# Tuning a minibinder against ribosomal protein bL25

The target is large ribosomal subunit protein bL25.

Target sequence: MKFEAVVRTDLGKGASRRLRHANQFPAIVYGGEEVPVAIVLDHDSVINQMDKPAFYEVITLVIDGKEVQVKPQDIQRHPYKPKVNHMDFKRV

Starting binder sequence: DEEDLRAIEIDLKIMRRMLIEILDLVRRKGGEFSRAWFDEVRRVLAWIHNGIKKGLREADSPEEIDLIERRGKELFGYIDEISRLIDEILSQ

Co-folded model of the target and the binder:
């Protein structure tokens, strides 16, 4: 299970609102020996896989062309819309 | 409005998580992080703080005032925590 991701360079200033209007959501990748990286994921691509058990195991993120093995740590969903607001991934 | 406050909360949570993980890395391994990046984070925090105060001045209904006050208190908590994390990292 593999998702494309783009490194995010802007935080605050309404950046997360813009991502949701573009059908994208913010996530963070942390853990291991490297610095945390803020990324952007395609909302529909991810949400279509979130009903599968494999999503909650080790998955692959392709960040700027590099494959990173991660595990979802925290998922923040919209309280009353079928949307993902934010996701945490920990490197394995 | 609610979606704006939610977007601000998401960005603050991302900043908080990044700083928690950076602090953990600095404590375990040492490392250098640009003061310019921390200065930019502080500017974003001030912008958010002022934006919440503006929202209270411009609120049109008791329900909107109550929402901004409740959510604003939570967001000010994140702002304070992020500021403390920056100070801790820089004191390493």
């Amino acid at each position: 299970m593999k998702f494309e991701a783009v490194v995010r360079t802007d935080l605050g200033k309404g950046a997360s609102r813009r991502l949701r209007h573009a059908n994208q959501f913010p996530a963070i990748v942390y853990g291991g020996e490297e610095v945390p990286v803020a990324i952007v994921l395609d909302h529909d691509s991810v949400i279509n896989q979130m009903d599968k058990p494999a999503f909650y195991e080790v998955i692959t993120l392709v960040i700027d062309g590099k494959e990173v093995q991660v595990k979802p740590q925290d998922i923040q969903r919209h309280p009353y819309k079928p949307k993902v607001n934010h996701m945490d991934f920990k490197r394995v | 409005d609610e979606e704006d406050l939610r977007a601000i909360e998401i960005d603050l949570k991302i900043m908080r998580r990044m700083l928690i993980e950076i602090l953990d890395l600095v404590r375990r391994k040492g490392g250098e992080f640009s003061r310019a990046w921390f200065d930019e984070v502080r500017r974003v925090l001030a912008w958010i703080h002022n934006g919440i105060k503006k929202g209270l001045r411009e609120a049109d209904s008791p329900e909107e005032i109550d929402l901004i006050e409740r959510r604003g208190k939570e967001l000010f908590g994140y702002i304070d925590e992020i500021s403390r994390l920056i100070d801790e990292i820089l004191s390493q």

Every binding outcome here is computed from a predicted structure, and neither is measured.

## A7D, I10T, W37L and K53I

What is the likely effect of the binder replacements A7D, I10T, W37L and K53I? A predicted gain in binding, so this candidate becomes the working design.

In helix 1, D7 keeps alanine's contacts with target S16 and R17 and adds a salt bridge to target R20, a sensible pairing for this basic patch. The smaller T10 stays against target H86, trading N85 for S16 and P26. In helix 2, L37 grazes target L11 and I53 has no lasting contact. No single replacement can take the credit.

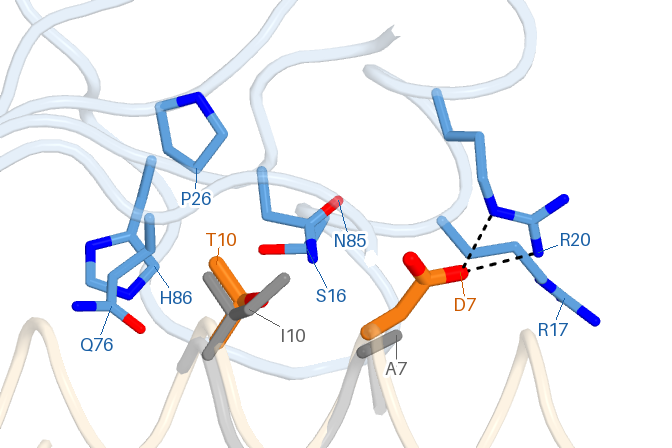
I10T and A7D, with old side chains gray, new ones orange, and target residues including R20 and H86 blue. These views use one predicted model apiece and draw its polar contacts as dashes; the text goes by what most predictions agree on, which may be fewer bonds.

## L37W and A46E

Should L37W and A46E be avoided? No, they boost predicted binding greatly, and both join the working design.

Where leucine only brushed target L11, the restored W37 lies against target V35 and hydrogen-bonds to the backbone of target E33. E46, also in helix 2, has no stable partner, making tryptophan the likelier contributor. However, W37 lacked these contacts in the starting binder, so its surroundings probably matter.

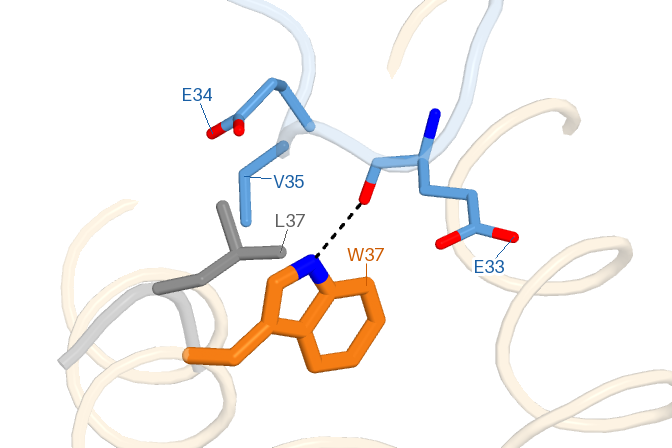
L37W beside target E33, E34 and V35, with the old binder laid onto the new pose.

## D7S, K54W, A59Y and E64Y

Is binding preserved, improved or reduced following D7S, K54W, A59Y and E64Y? It is predicted to be reduced, so the working design stands.

S7 turns the salt bridge with target R20 into a hydrogen bond, and W54 loses lysine's hold on target L11 and G12. Loop residue Y59 settles against target G12 and K13, but binder positions 60 and 64 both lose their salt bridges to K13. The added packing may not repay the lost charge pairing.

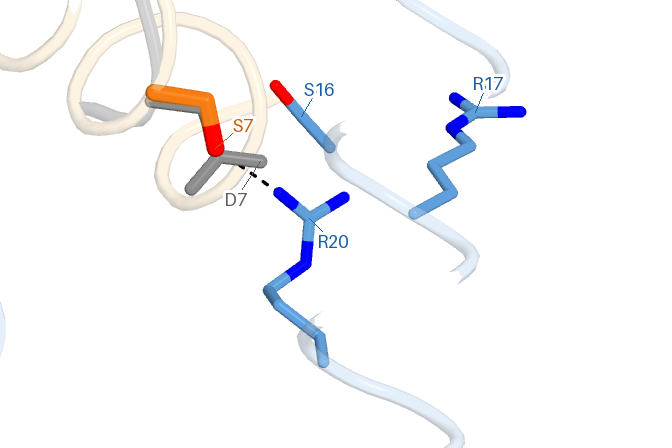
D7S beside target S16, R17 and R20.

## D4Y, G51V, E58Q and D60E

Do D4Y, G51V, E58Q and D60E improve binding, or are they a liability? Together they are a large predicted liability and are dropped.

Binder D4 pairs with both target R17 and R20, whereas uncharged Y4 merely rests against R17. Q58 loses backbone hydrogen bonds with target K13, although E60 keeps its salt bridge there and V51 gains packing against target L11. The missing polar bonds plausibly explain the loss.

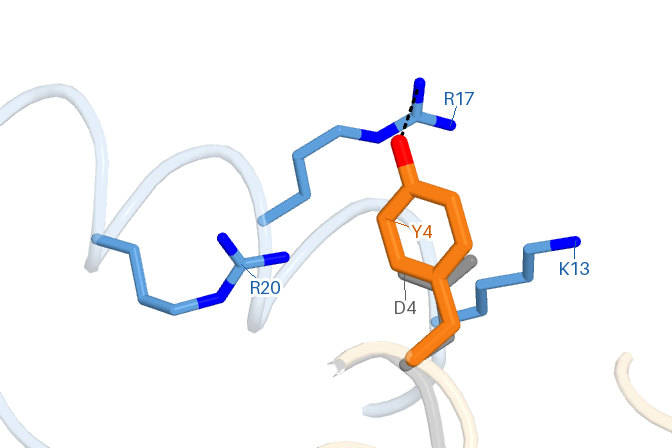
D4Y beside target K13, R17 and R20.

## D7A and W37F

With D7A and W37F, does the binder become less sticky toward the target? No, it is modelled as about equally sticky, and the working design stays.

A7 gives up the salt bridge to target R20. F37 lacks tryptophan's ring NH and loses the bond to the target E33 backbone, but lies against target E34 and V35. Neither polar contact appears essential.

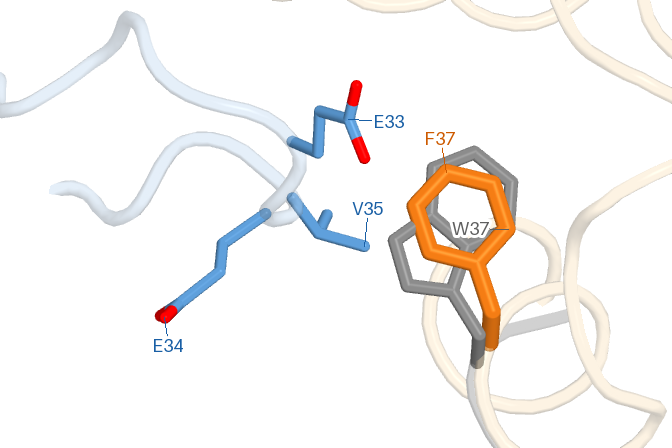
W37F beside target E33, E34 and V35.

## D7S, M18L, K29Y and K54M

What are D7S, M18L, K29Y and K54M likely to do? No real change in binding is predicted, and they are not kept.

In the middle of helix 1, L18 retains methionine's contacts with target I28, P36 and V37, losing only A38, so another hydrophobic side chain seems adequate. S7 hydrogen-bonds to target R20. Y29 forfeits a salt bridge to target E33, and M54 a hydrogen bond to the target L11 backbone, apparently at little net cost.

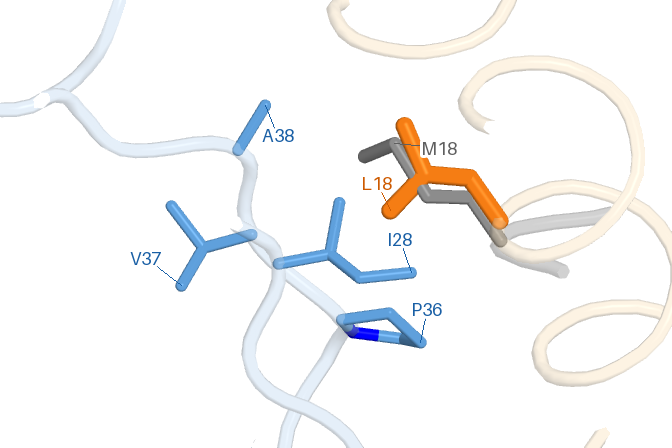
M18L beside target I28, P36, V37 and A38.

## R6E, D7A, T10I and F33M

Should R6E, D7A, T10I and F33M be avoided? Not necessarily, as the set is predicted to be neutral, though it is not adopted.

E6 exchanges arginine's packing against target H78 and P79 for a hydrogen bond to target N85, which I10 also reaches. A7 again loses its charge pairing, while loop residue M33 touches target E33 as phenylalanine did. Gains and losses may balance.

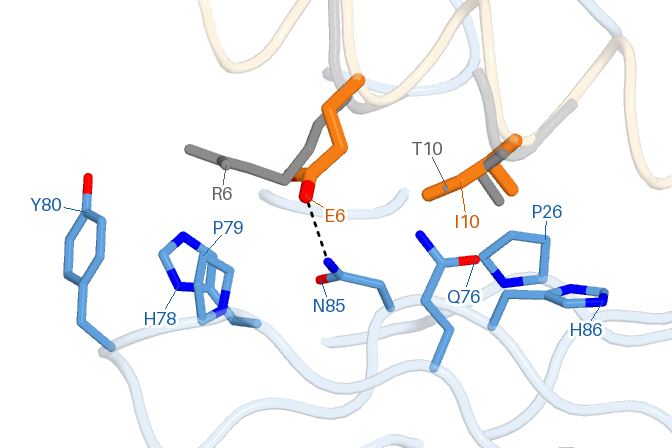
T10I and R6E near target H78, P79, N85 and H86.

## A36S and R57K

Do A36S and R57K leave binding preserved, improved or reduced? Sharply reduced, according to the prediction, so both are discarded.

Neither helix 2 position holds a lasting target contact before or after. Elsewhere, binder I14 loses target I28 and binder M18 loses target V37, while other contacts form. An indirect effect is possible, but the local contacts do not explain this result.

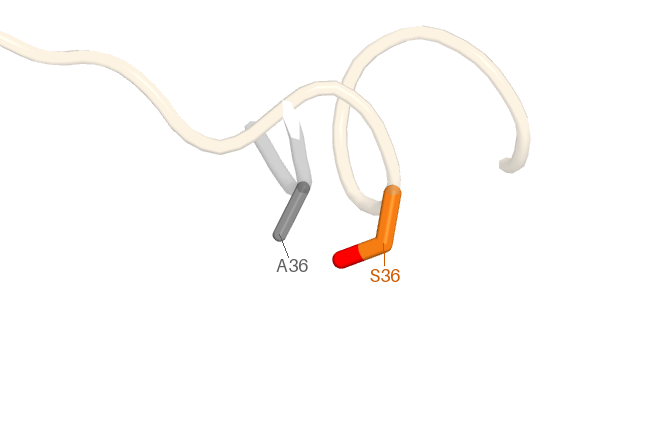
A36S, with the old binder laid onto the new pose and no target residue close enough to draw.

## D7A, W37F, D80K and S83A

Are D7A, W37F, D80K and S83A an improvement or a liability? Neither, since computed binding is about the same, and the working design remains.

A7 only skims target S16 and R20, and F37 keeps a ring against target V35 without the backbone hydrogen bond. K80 and A83, in helix 3, make no persistent target contact, which fits an outcome like that of D7A and W37F alone.

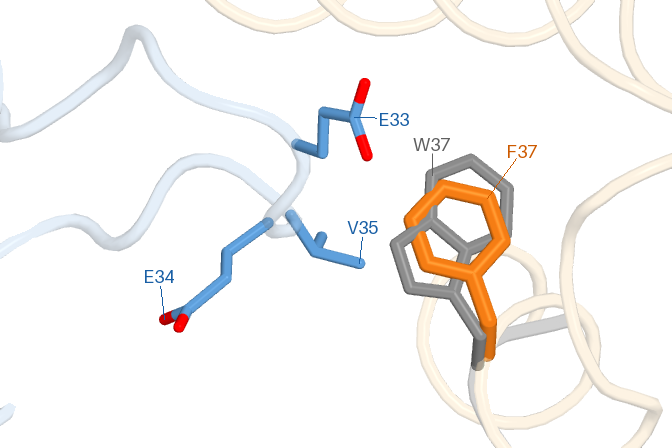
W37F near target E33, E34 and V35.

## T10I and F33M

Do T10I and F33M make the binder less sticky? No, it is expected to be about as sticky, and neither is carried forward.

I10 keeps threonine's contact with target H86 and adds N85, while M33 takes over the packing against target E33. This suggests that position 10 needs no hydroxyl and position 33 no ring.

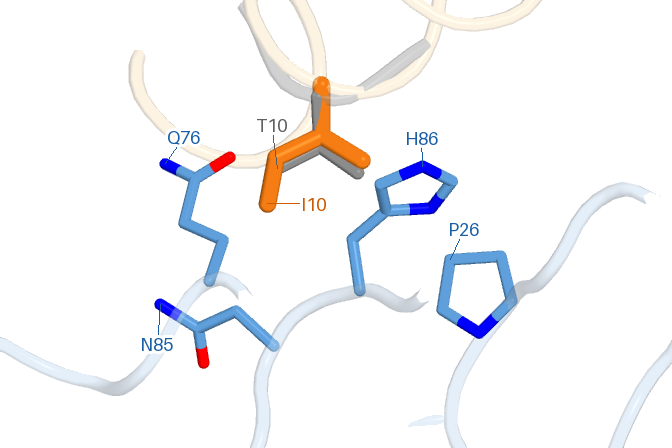
T10I beside target P26, Q76, N85 and H86.

## E2Y and E3P

What is the likely effect of E2Y and E3P? A large loss in predicted binding, so the candidate is rejected.

At the start of helix 1, E2 hydrogen-bonds to target Y80, while E3 bonds to target H78 and pairs with target K81. Neither new residue holds any contact, and the binder shifts on the target. Losing these anchors may be responsible, and proline could also alter the first helical turn.

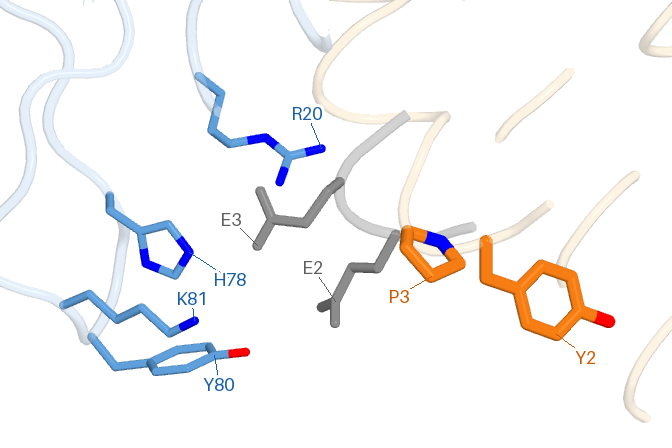
E3P and E2Y near target R20, H78, Y80 and K81.

## D7Q, K29N, V41I and D60W

Should the combination of D7Q, K29N, V41I and D60W be avoided? Yes, predicted binding drops, and it is set aside.

Q7, N29 and W60 lose salt bridges to target R20, E33 and K13 respectively, while I41 meets target V35 as valine did. An earlier neutral candidate also lost the first two bridges, so suspicion falls on removing the loop's acidic D60.

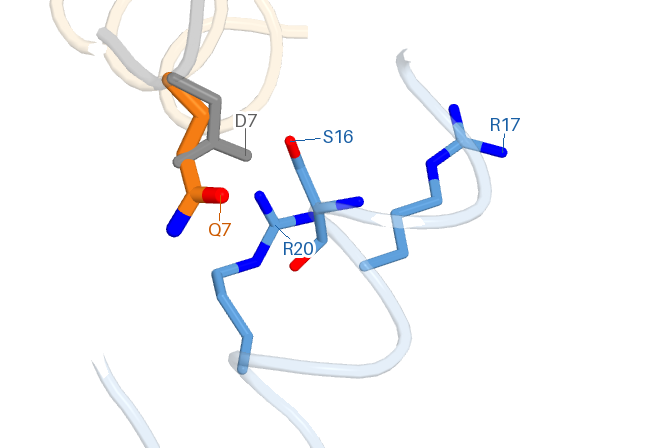
D7Q beside target S16, R17 and R20.

## V44T and E64Q

Is binding preserved, improved or reduced after V44T and E64Q? Modelled binding is greatly reduced, and neither is kept.

In helix 2, V44 lightly contacts target V35 and P36, but T44 sits against target G12 and K13, suggesting a rearrangement. In helix 3, Q64 keeps glutamate's size but loses its charge and its salt bridge to target K13. Either replacement could be responsible.

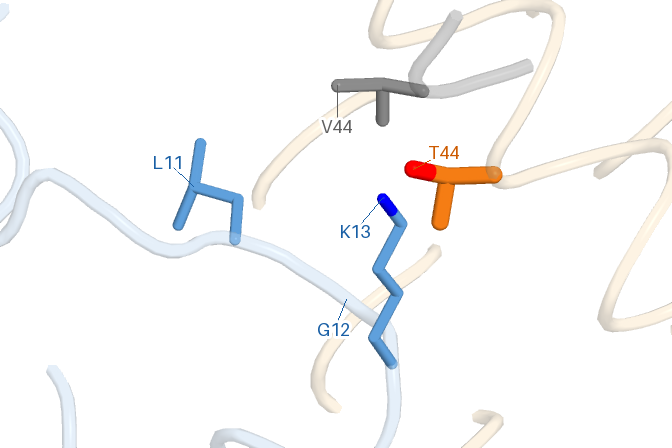
V44T near target L11, G12 and K13, with the old binder laid onto the new pose.

## A36S, W37F, F76L and E88R

Do A36S, W37F, F76L and E88R help binding or hinder it? Neither, by prediction, so the working design is unchanged.

F37 again keeps the packing against target V35, and the other replaced positions have no regular target partner. A36S is tolerated here, so its earlier poor showing may reflect R57K or that particular combination.

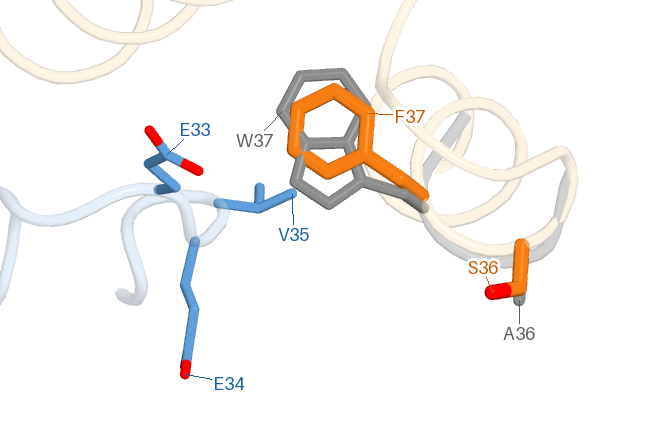
W37F and A36S with target E33, E34 and V35.

## E21K, I22T, F33Y and A59I

With E21K, I22T, F33Y and A59I, does the binder become less sticky? Yes, it is predicted to, and the candidate is dropped.

In helix 1, the smaller, polar T22 largely loses isoleucine's packing against target P36, a plausible cost at a nonpolar ring. K21 still meets target Y30 despite its reversed charge, Y33 stays against target E33, and I59 loses a faint contact with target K13. Their effects cannot be separated.

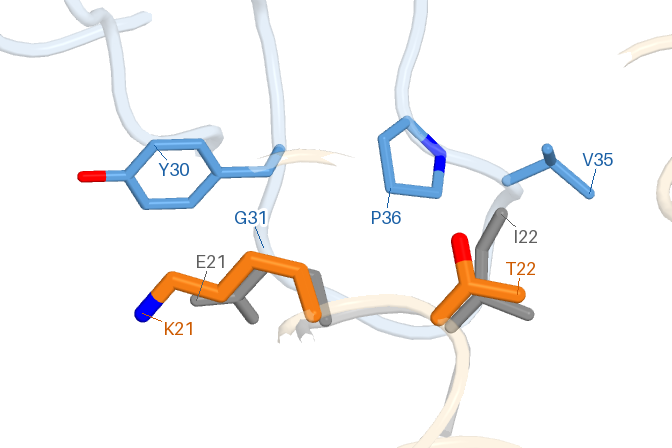
E21K and I22T near target Y30, G31, V35 and P36.

## E3L, D7Q, L25H and G51I

What is likely to follow from E3L, D7Q, L25H and G51I? A severe loss of predicted binding, so none is adopted.

The replacements remove the acids that pair with target K81 and R20, alter the leucine against target E33, and add bulk near target L11. This binder cannot be placed reliably on the target, so its new contacts are unknown and the cause is uncertain.

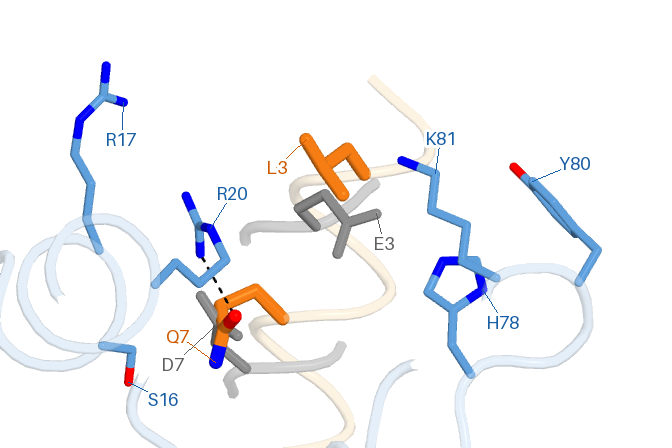
D7Q and E3L with target residues including R20, H78 and K81.

## D7A, T10I, F33M and H49Y

Are D7A, T10I, F33M and H49Y best avoided? Not necessarily, as computed binding hardly changes, but the working design stays.

As before, A7 loses the bridge to target R20, I10 adds target N85, and M33 holds target E33. Y49 in helix 2, like the histidine it replaces, has no settled contact, consistent with a neutral result.

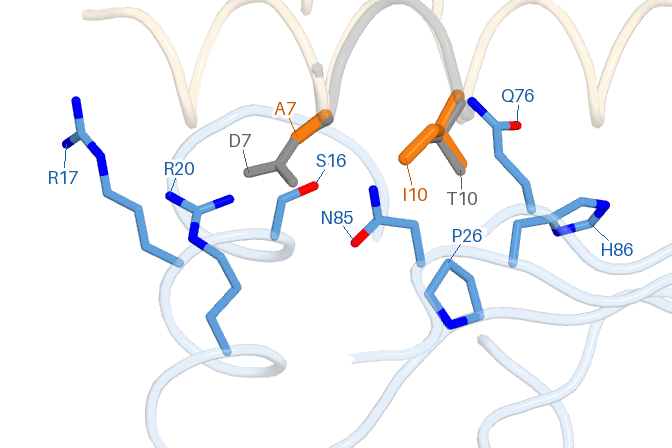
T10I and D7A near target S16, R20, N85 and H86.

## D11F and R17S

Following D11F and R17S, is binding preserved, improved or reduced? It is predicted to fall steeply, and both are rejected.

In helix 1, D11 forms a salt bridge with target R8 and a hydrogen bond with target S16, whereas F11 only lies against target L11. Binder R17 reaches across target I28 and Y30 and pairs with target D88, but the short S17 just grazes I28. Either lost charge pair, or the lost packing, could account for the fall.

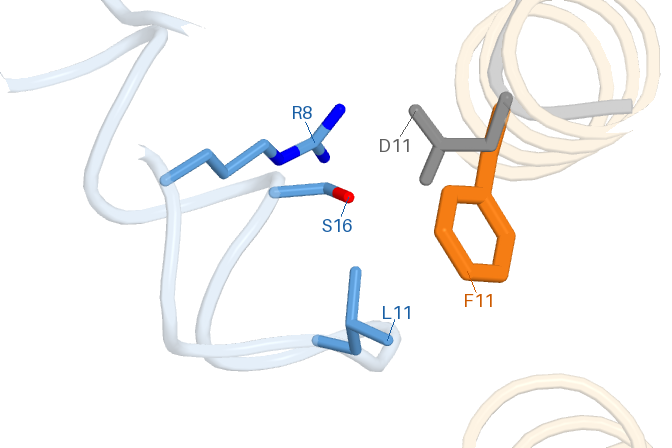
D11F beside target R8, L11 and S16.

## What this target wants from a binder

The best design comes from the second candidate and is predicted to bind far better than the start. It carries A7D, I10T, A46E and K53I, with W37 restored.

Final sequence: DEEDLRDIETDLKIMRRMLIEILDLVRRKGGEFSRAWFDEVRRVLEWIHNGIIKGLREADSPEEIDLIERRGKELFGYIDEISRLIDEILSQ

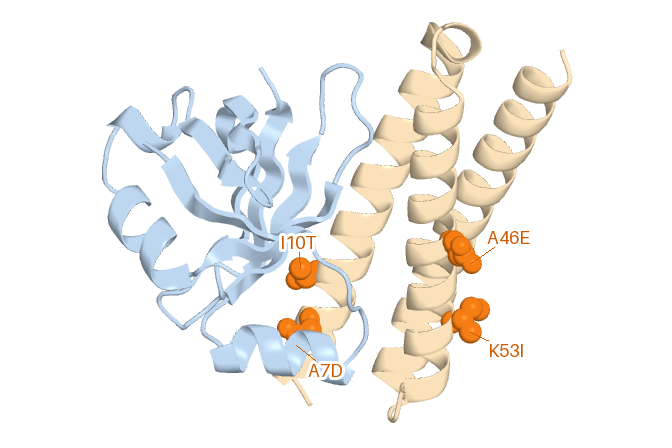
The final complex, with the target pale blue, the binder pale orange, and side chains that differ from the start as orange spheres.

The predictions favor an acidic beginning to helix 1: binder E2 and E3 facing target Y80, H78 and K81, D4 facing target R17 and R20, and D11 facing target R8. Further along, they favor binder R17 opposite target D88, and hydrophobic side chains at 14, 18 and 22 over target P26, I28 and P36. Beyond that helix, the favored design has an aromatic residue at 37 against target V35, W47 against target L11 and its neighbors, and acids at 60 and 64 beside target K13.

Binder positions 7, 10 and 33 appear tolerant, as do leucine at 18 and phenylalanine at 37. The predictions disfavor candidates that remove the charges at 2, 3, 4, 11, 17, 60 or 64, or put threonine at 22 or 44, although each of these lessons is inferred from replacements made in combination.